Designing an antibody Fv against a DUF952 domain-containing protein

The target, a DUF952 domain-containing protein from Chloroflexota, with residues written unprefixed: MIYHIVPKQVWQEQPSGQPYRHASLESEGFIHCTGTPPLLVRVANHFYGDVPGDFAILCIDEAKVQAPVQWEPVGEHEFPHIYGPLNLDAVMGVVAFPRNALGKFLLPPELTEE

The starting Fv, with heavy (H:) and light (L:) chains each numbered sequentially: VH: QVQLVQSGAEVKKPGSSVKVSCKASGGSISDNAVSWVRQAPGQGLEWMGWIDPDFGKTNYAQKFQGRVIITADESSNTAYMELNSLKSEDTAVYYCAKARYVVDERTGHILSSVLDIWGQGTMVTVSS VL: DIVLTQTPLSLPVSLGDQASISCRSSQSLDDSNGNGPFHWYLQKPGQSPKLLIYKVSDRASGVPDRFSGSGSGTDFTLKISRVEAEDLGVYFCSQNRVMETVTFGAGTKLELK

The predicted pose of the binder on its target:
Amino acid sequence: MIYHIVPKQVWQEQPSGQPYRHASLESEGFIHCTGTPPLLVRVANHFYGDVPGDFAILCIDEAKVQAPVQWEPVGEHEFPHIYGPLNLDAVMGVVAFPRNALGKFLLPPELTEE
Amino acid sequence: QVQLVQSGAEVKKPGSSVKVSCKASGGSISDNAVSWVRQAPGQGLEWMGWIDPDFGKTNYAQKFQGRVIITADESSNTAYMELNSLKSEDTAVYYCAKARYVVDERTGHILSSVLDIWGQGTMVTVSS
Amino acid sequence: DIVLTQTPLSLPVSLGDQASISCRSSQSLDDSNGNGPFHWYLQKPGQSPKLLIYKVSDRASGVPDRFSGSGSGTDFTLKISRVEAEDLGVYFCSQNRVMETVTFGAGTKLELK
Repeated sequence: MIYHIVPKQVWQEQPSGQPYRHASLESEGFIHCTGTPPLLVRVANHFYGDVPGDFAILCIDEAKVQAPVQWEPVGEHEFPHIYGPLNLDAVMGVVAFPRNALGKFLLPPELTEE
Repeated sequence: QVQLVQSGAEVKKPGSSVKVSCKASGGSISDNAVSWVRQAPGQGLEWMGWIDPDFGKTNYAQKFQGRVIITADESSNTAYMELNSLKSEDTAVYYCAKARYVVDERTGHILSSVLDIWGQGTMVTVSS
Repeated sequence: DIVLTQTPLSLPVSLGDQASISCRSSQSLDDSNGNGPFHWYLQKPGQSPKLLIYKVSDRASGVPDRFSGSGSGTDFTLKISRVEAEDLGVYFCSQNRVMETVTFGAGTKLELK
């Protein structure tokens, strides 16, 4: 399972039956994902901590992704990058990304399993 | 509120090195990327490089590649910029600044970053 | 590398005037959504630079609505509808994408006639 952070409203407005296209496809050539829930929480707080509003997590089955997926190093971590539009049948679930009163992202209960 | 306090002014000879410190308070130095920007007297702003202490590599402006080393020490909550092989044209005020990431709210794309919190500046004078 | 060219380099004004500052990029800064990684900073005399406008047109916290940013592609503009004494200083345009180089324009000094 790999994870993608998206504004809740952006996902709610996603047309049914169309592949998901993140703006990073045009600017960077790929969709940013994260390999584990603890690392995902760190990514969210680092990059989105000062951004107001609600976010969601796409839980993606890497084996079902049609576009190429490459795991690339960033610092001491590796991150999966999806090089193309994301087919929706690879999205196994969508989870709300909770924040506390200070806006800090918290590990969702749905992803604490294991 | 996060604040950045830099080390004091320095006078250096050509060929030497300088290391400027940038201490954060009210937040962690590693929460965001830290950039270094210099301003020669009467001149504009010149970006030198940045470090993302938590997730990042360093990235240096081509002009400074090989002469600049940007580091961060989480235990002291301090970022550093070291500039080697100093020349008289390196005389400038050196600023540290913490970035805040800019997200396109319509897509969730991390579009850019802005230098949101700036240190007070450190004057480095290089003279023979 | 991307070059930002600001015009004018010096802009003498009287208080209450409208002011307009241009910044041209050597390469297009548009993305598919019409947002650009393009920003404006103000450095008042004796102070560090401060963020003024980000993402082309969004005002930073505490920036009054007499400041407006606009533009797309290679051409960007900062306007001040009525110049006040606190607006005097040097204005810098800037661009950067995440994990890439940062570029500043040469600056525009807004000063009293």

All structures and changes in binding described here are computed, not measured.

What do H:D54N, H:V103G and H:G108S do to the starting design?

Prediction: Computed binding goes down, and the start remains the baseline. Originally, H:D54 in CDR-H2 forms a salt bridge with R42, while in CDR-H3 H:V103 rests against Y48 and V51 and the H:G108 backbone hydrogen-bonds to Y48. The variant cannot be placed reliably. Losing a charge and a hydrophobic side chain could both matter.

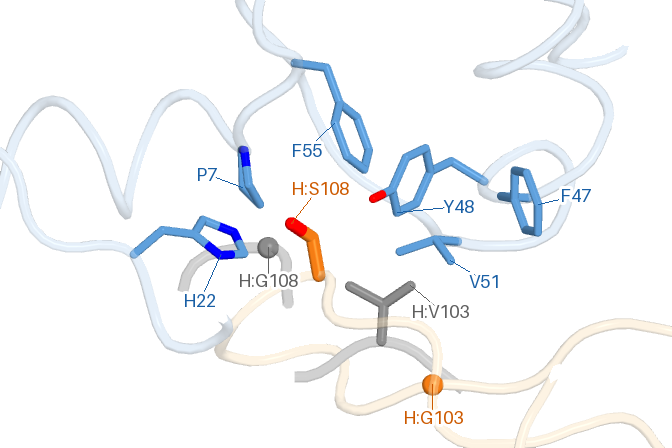
H:G108S and H:V103G near Y48 and V51, with old side chains gray, new ones orange and target residues blue. Throughout, dashed lines are the polar contacts of just the one model drawn; the text counts only contacts that most of the models share.

How does the baseline respond to H:E105P, H:G108A and L:V98F?

Prediction: The set is predicted to improve binding and becomes the baseline. H:A108 keeps the backbone bond to Y48 and adds nonpolar contact with P7 and Y48. In CDR-L3, L:F98 reaches F47, where valine had no lasting contact. H:P105, like the glutamate before it, only grazes the target. Added hydrophobic contact plausibly helps, though no replacement is isolated.

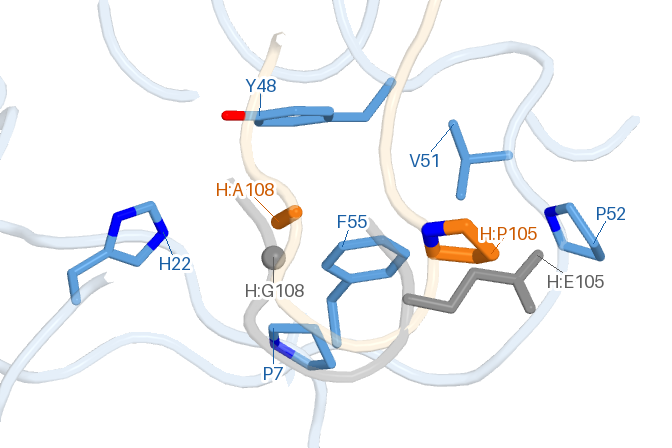
H:G108A and H:E105P near P7, Y48, V51 and P52.

What happens with H:H109T?

Prediction: It is predicted to be deleterious and is dropped. This CDR-H3 histidine lies against H22, A23 and S24 and hydrogen-bonds to S27. With threonine, the model finds no dependable binding mode. A short side chain that branches near the backbone may be unable to cover this patch.

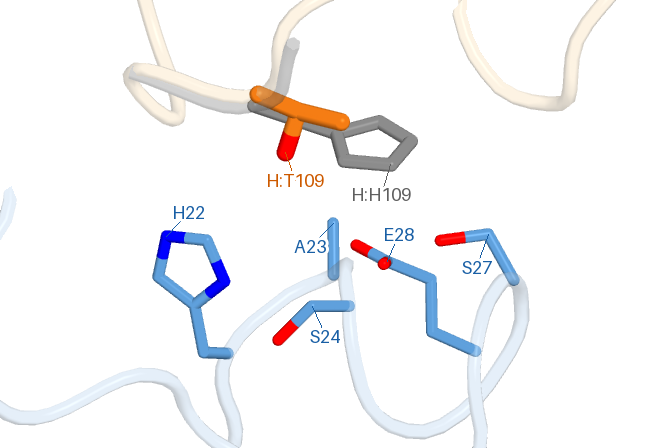
H:H109T beside H22, A23, S24 and S27.

What follows from pairing H:D31N with H:Y101R?

Prediction: Computed binding falls sharply, so the baseline stands. H:D31 in CDR-H1 bonds to H46 through a backbone hydrogen bond, and H:Y101 in CDR-H3 sits against the helical residues H46 and F47. The variant's placement is uncertain. Asparagine could in principle keep a backbone bond, which makes the exchange of an aromatic ring for a flexible cation the likelier cause.

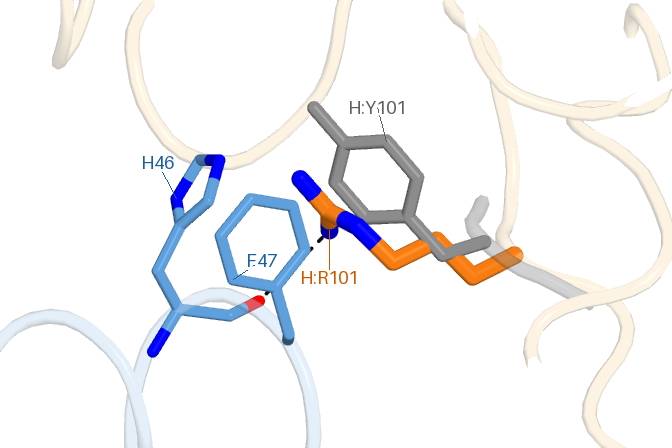
H:Y101R beside H46 and F47.

And H:Y101N on its own?

Prediction: It is predicted to weaken binding greatly and is discarded. No reliable complex emerges. This single replacement shows that the position matters, presumably because a small polar amide cannot match the broad surface tyrosine offers H46 and F47.

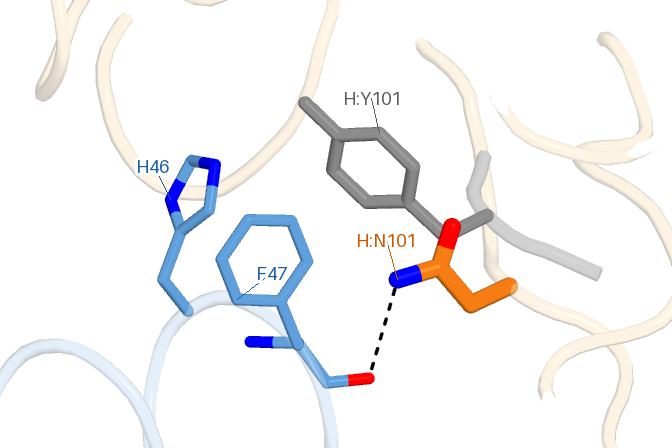
H:Y101N beside H46 and F47.

How do H:T107D and H:A108G fare?

Prediction: The pair is predicted to impair binding and is not kept. H:T107 makes a backbone hydrogen bond to H22, and the H:A108 methyl touches P7 and Y48. The variant has no trustworthy placement. Glycine removes that methyl and may loosen the loop, while aspartate adds a charge that could be costly to bury.

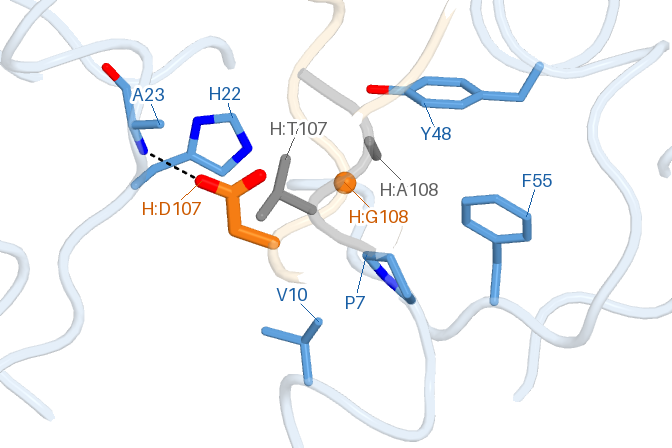
H:A108G and H:T107D near P7, H22, A23 and Y48.

What is the effect of H:F55L with H:Y101H?

Prediction: The effect is predicted to be strongly deleterious, leaving the baseline unchanged. H:F55 in CDR-H2 nestles among V43, H46, F47 and F79, and H:Y101 also covers H46 and F47. The variant cannot be positioned with confidence. Both new side chains are smaller, so this aromatic cluster probably loses coverage, but their shares cannot be separated.

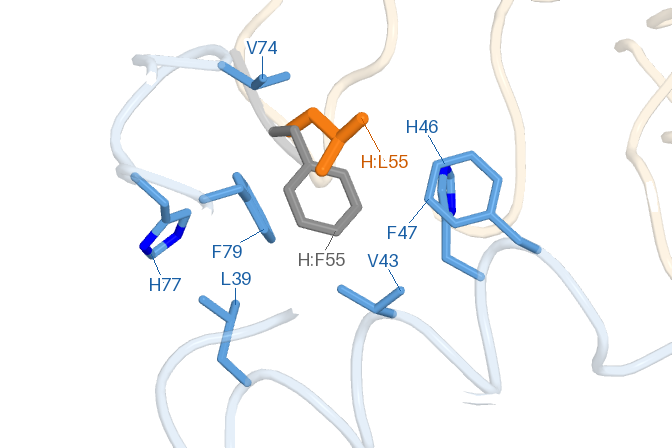
H:F55L among V43, H46, F47 and F79.

What does H:D54E do?

Prediction: Computed binding goes up substantially, giving a new baseline. Glutamate retains aspartate's salt bridge and backbone hydrogen bond with R42 and also leans against H46. Next door, H:F55 gains a backbone-to-backbone hydrogen bond with E76. The extra methylene seems to let the loop settle more closely while keeping the charges paired.

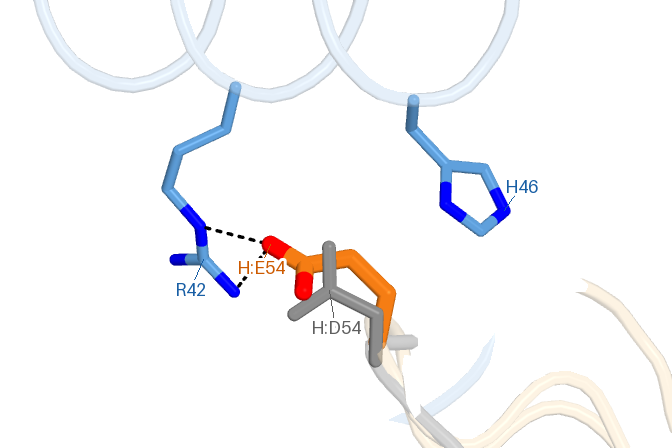
H:D54E beside R42 and H46.

What about H:D52F, H:E54W and H:V103S together?

Prediction: They are predicted to impair binding severely and are set aside. In the baseline, H:D52 in CDR-H2 touches and hydrogen-bonds to H46, H:E54 pairs with R42, and H:V103 meets Y48 and V51. No convincing arrangement is found for the variant. The bulky rings may crowd the helix, tryptophan cannot form the salt bridge, and serine offers little to a hydrophobic patch.

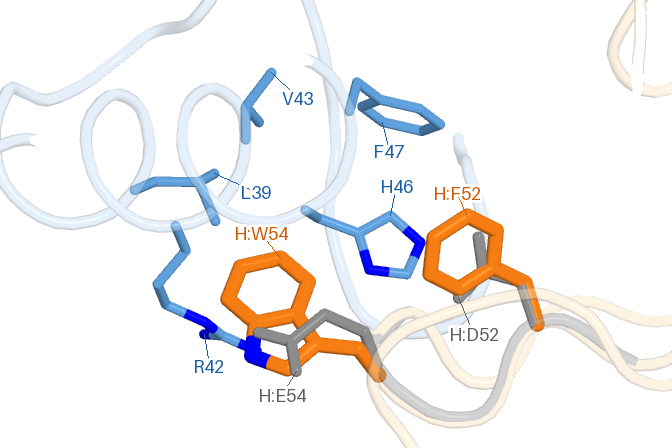
H:E54W and H:D52F near R42, H46 and F47, with the variant laid onto the earlier design's pose.

How do H:S30Y, H:D31E and H:I110V change things?

Prediction: Computed binding drops steeply, and none is retained. In CDR-H1, H:Y30 only brushes H46, as serine did, while H:E31 keeps the backbone bond to H46 and gains a salt bridge with K104. In CDR-H3, isoleucine touched F47 and Y48, but the shorter H:V110 reaches only F47. H:E54 also loses its H46 contact and backbone bond to R42, and H:F55 its bond to E76. The new salt bridge apparently cannot offset these losses.

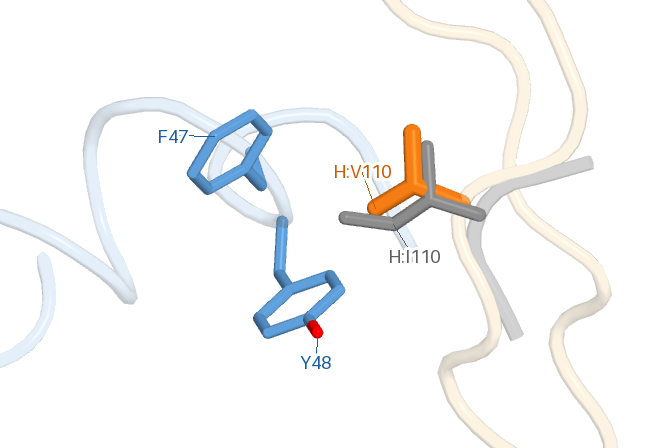
H:I110V beside F47 and Y48.

What results from H:D52N, H:Y101M and H:I110F?

Prediction: The combination is predicted to weaken binding markedly and is rejected. Beforehand, H:D52 and H:Y101 both touch and hydrogen-bond to H46, H:Y101 also meets F47, and H:I110 fits against F47 and Y48. The variant's contacts cannot be modelled reliably. Methionine lacks tyrosine's ring and hydroxyl, and phenylalanine may be too bulky for isoleucine's place, though neither is tested alone.

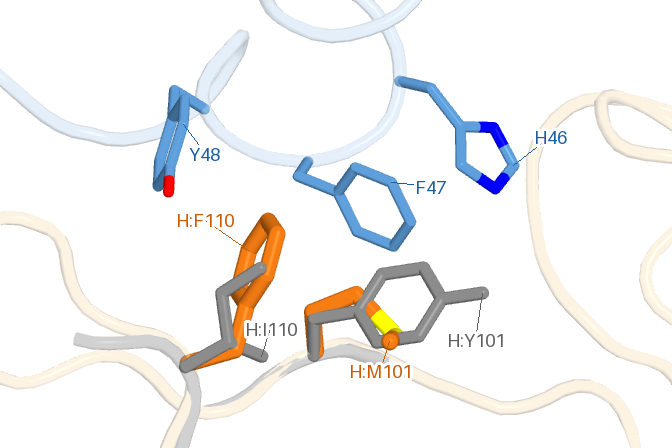
H:I110F and H:Y101M near H46, F47 and Y48, with the variant laid onto the earlier design's pose.

Where do H:K57H and L:V56T lead?

Prediction: The pair is predicted to be about neutral, so the baseline stays. In CDR-H2, H:H57 touches V74 and G75, where lysine touched only V74. Position L:56 in CDR-L2 has no persistent target contact with either side chain. The added contact seems to count for little here.

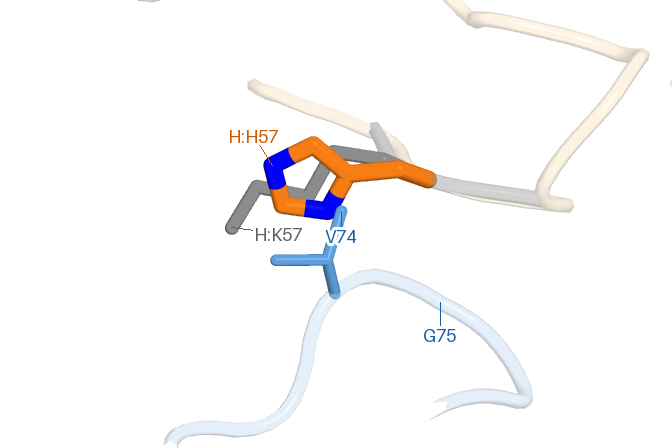
H:K57H beside V74 and G75.

What comes of H:G56T, H:A108T and L:F98Y?

Prediction: Computed binding goes down a long way, and the set is dropped. H:T108 still touches P7 and Y48, adds the target's F55, and trades the backbone bond to Y48 for a hydrogen bond to H22. L:Y98 stays against F47. In CDR-H2, H:T56 loses glycine's faint contact with G75. Nearby, H:F55 gains V74 as H:K57 loses it, and the backbone bonds from H:E54 to R42 and H:F55 to E76 disappear. The loop may need glycine's flexibility, although H:A108T could also be responsible.

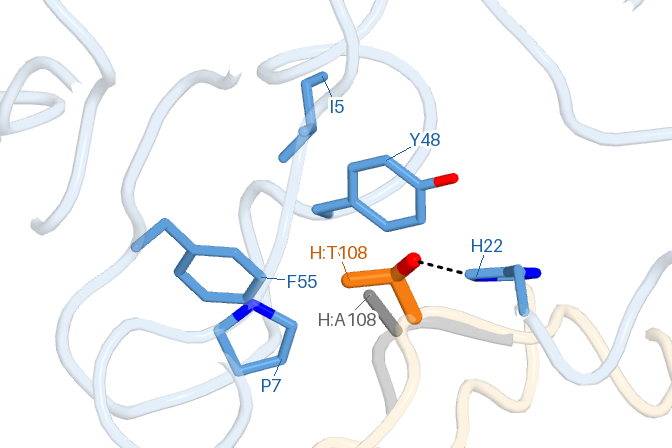
H:A108T among the target's P7, H22, Y48 and F55.

How does the design fare with H:D52L, H:K57H and H:R106K?

Prediction: This step is predicted to be beneficial and sets a new baseline. H:L52 gives up aspartate's hydrogen bond to H46 and only skims H46 and F47. H:H57 touches V74 and G75, now with a hydrogen bond to the G75 backbone, and H:F55 gains L39. In CDR-H3, H:K106 remains as marginal to P7 and V10 as arginine was. Since H:K57H appeared in a neutral pair earlier, removing a charge beside an aromatic patch may contribute, perhaps by letting the loop shift.

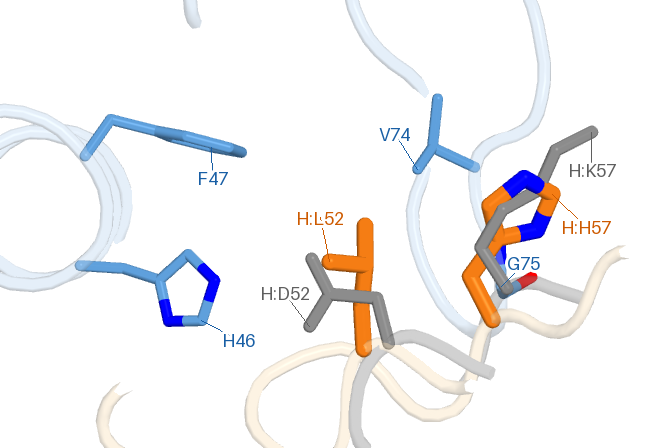
H:K57H and H:D52L near H46, F47, V74 and G75.

What do H:L52I and H:H109L bring?

Prediction: They are predicted to strengthen binding and are both kept. H:I52 sits firmly against H46, which leucine hardly reached. H:L109 holds A23 and S24 but loses histidine's H22 contact and S27 hydrogen bond, so that bond appears dispensable. Leucine may provide reach that threonine lacked, though the gain could come from H:I52 alone.

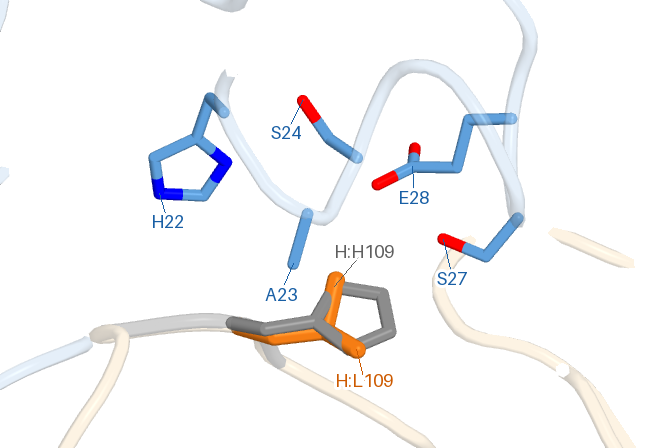
H:H109L beside H22, A23, S24 and S27.

This baseline is the best design overall, with a confidently modelled interface and predicted binding far above the start. It carries H:D52I, H:D54E, H:K57H, H:E105P, H:R106K, H:G108A, H:H109L and L:V98F.

Its sequence: VH: QVQLVQSGAEVKKPGSSVKVSCKASGGSISDNAVSWVRQAPGQGLEWMGWIIPEFGHTNYAQKFQGRVIITADESSNTAYMELNSLKSEDTAVYYCAKARYVVDPKTALILSSVLDIWGQGTMVTVSS VL: DIVLTQTPLSLPVSLGDQASISCRSSQSLDDSNGNGPFHWYLQKPGQSPKLLIYKVSDRASGVPDRFSGSGSGTDFTLKISRVEAEDLGVYFCSQNRFMETVTFGAGTKLELK

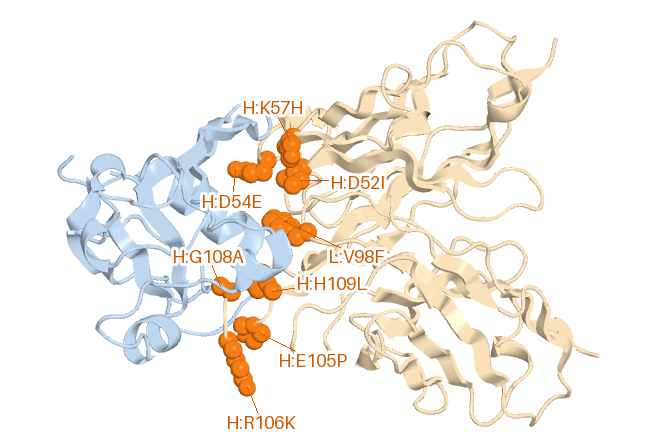
The whole final complex, with the target pale blue, the binder pale orange and side chains that differ from the start as orange spheres.

The predictions favor a binder that surrounds H46, F47 and Y48 with well-fitted aromatic and aliphatic groups: tyrosine at H:101, phenylalanine at H:55 and L:98, isoleucine at H:52 and H:110, and valine at H:103. They favor glutamate at H:54 to pair with R42, alanine at H:108 against P7 and Y48, and a longer side chain such as leucine or histidine at H:109 over A23 and S24. Hydrogen bonds involving the backbone secure the rim, linking H:D31 to H46, H:F55 to E76, H:H57 to G75, H:T107 to H22 and H:A108 to Y48.

The clearest replacements to avoid are H:Y101N and H:H109T, each predicted to be deleterious alone. Combined steps also argue, less directly, against other replacements of H:Y101, removing the charge at H:54, putting large rings at H:52 or H:54, shrinking H:F55, H:V103 or H:I110, and placing threonine at H:56 or H:108. New contacts are not favored when the CDR-H2 backbone bonds are lost alongside them.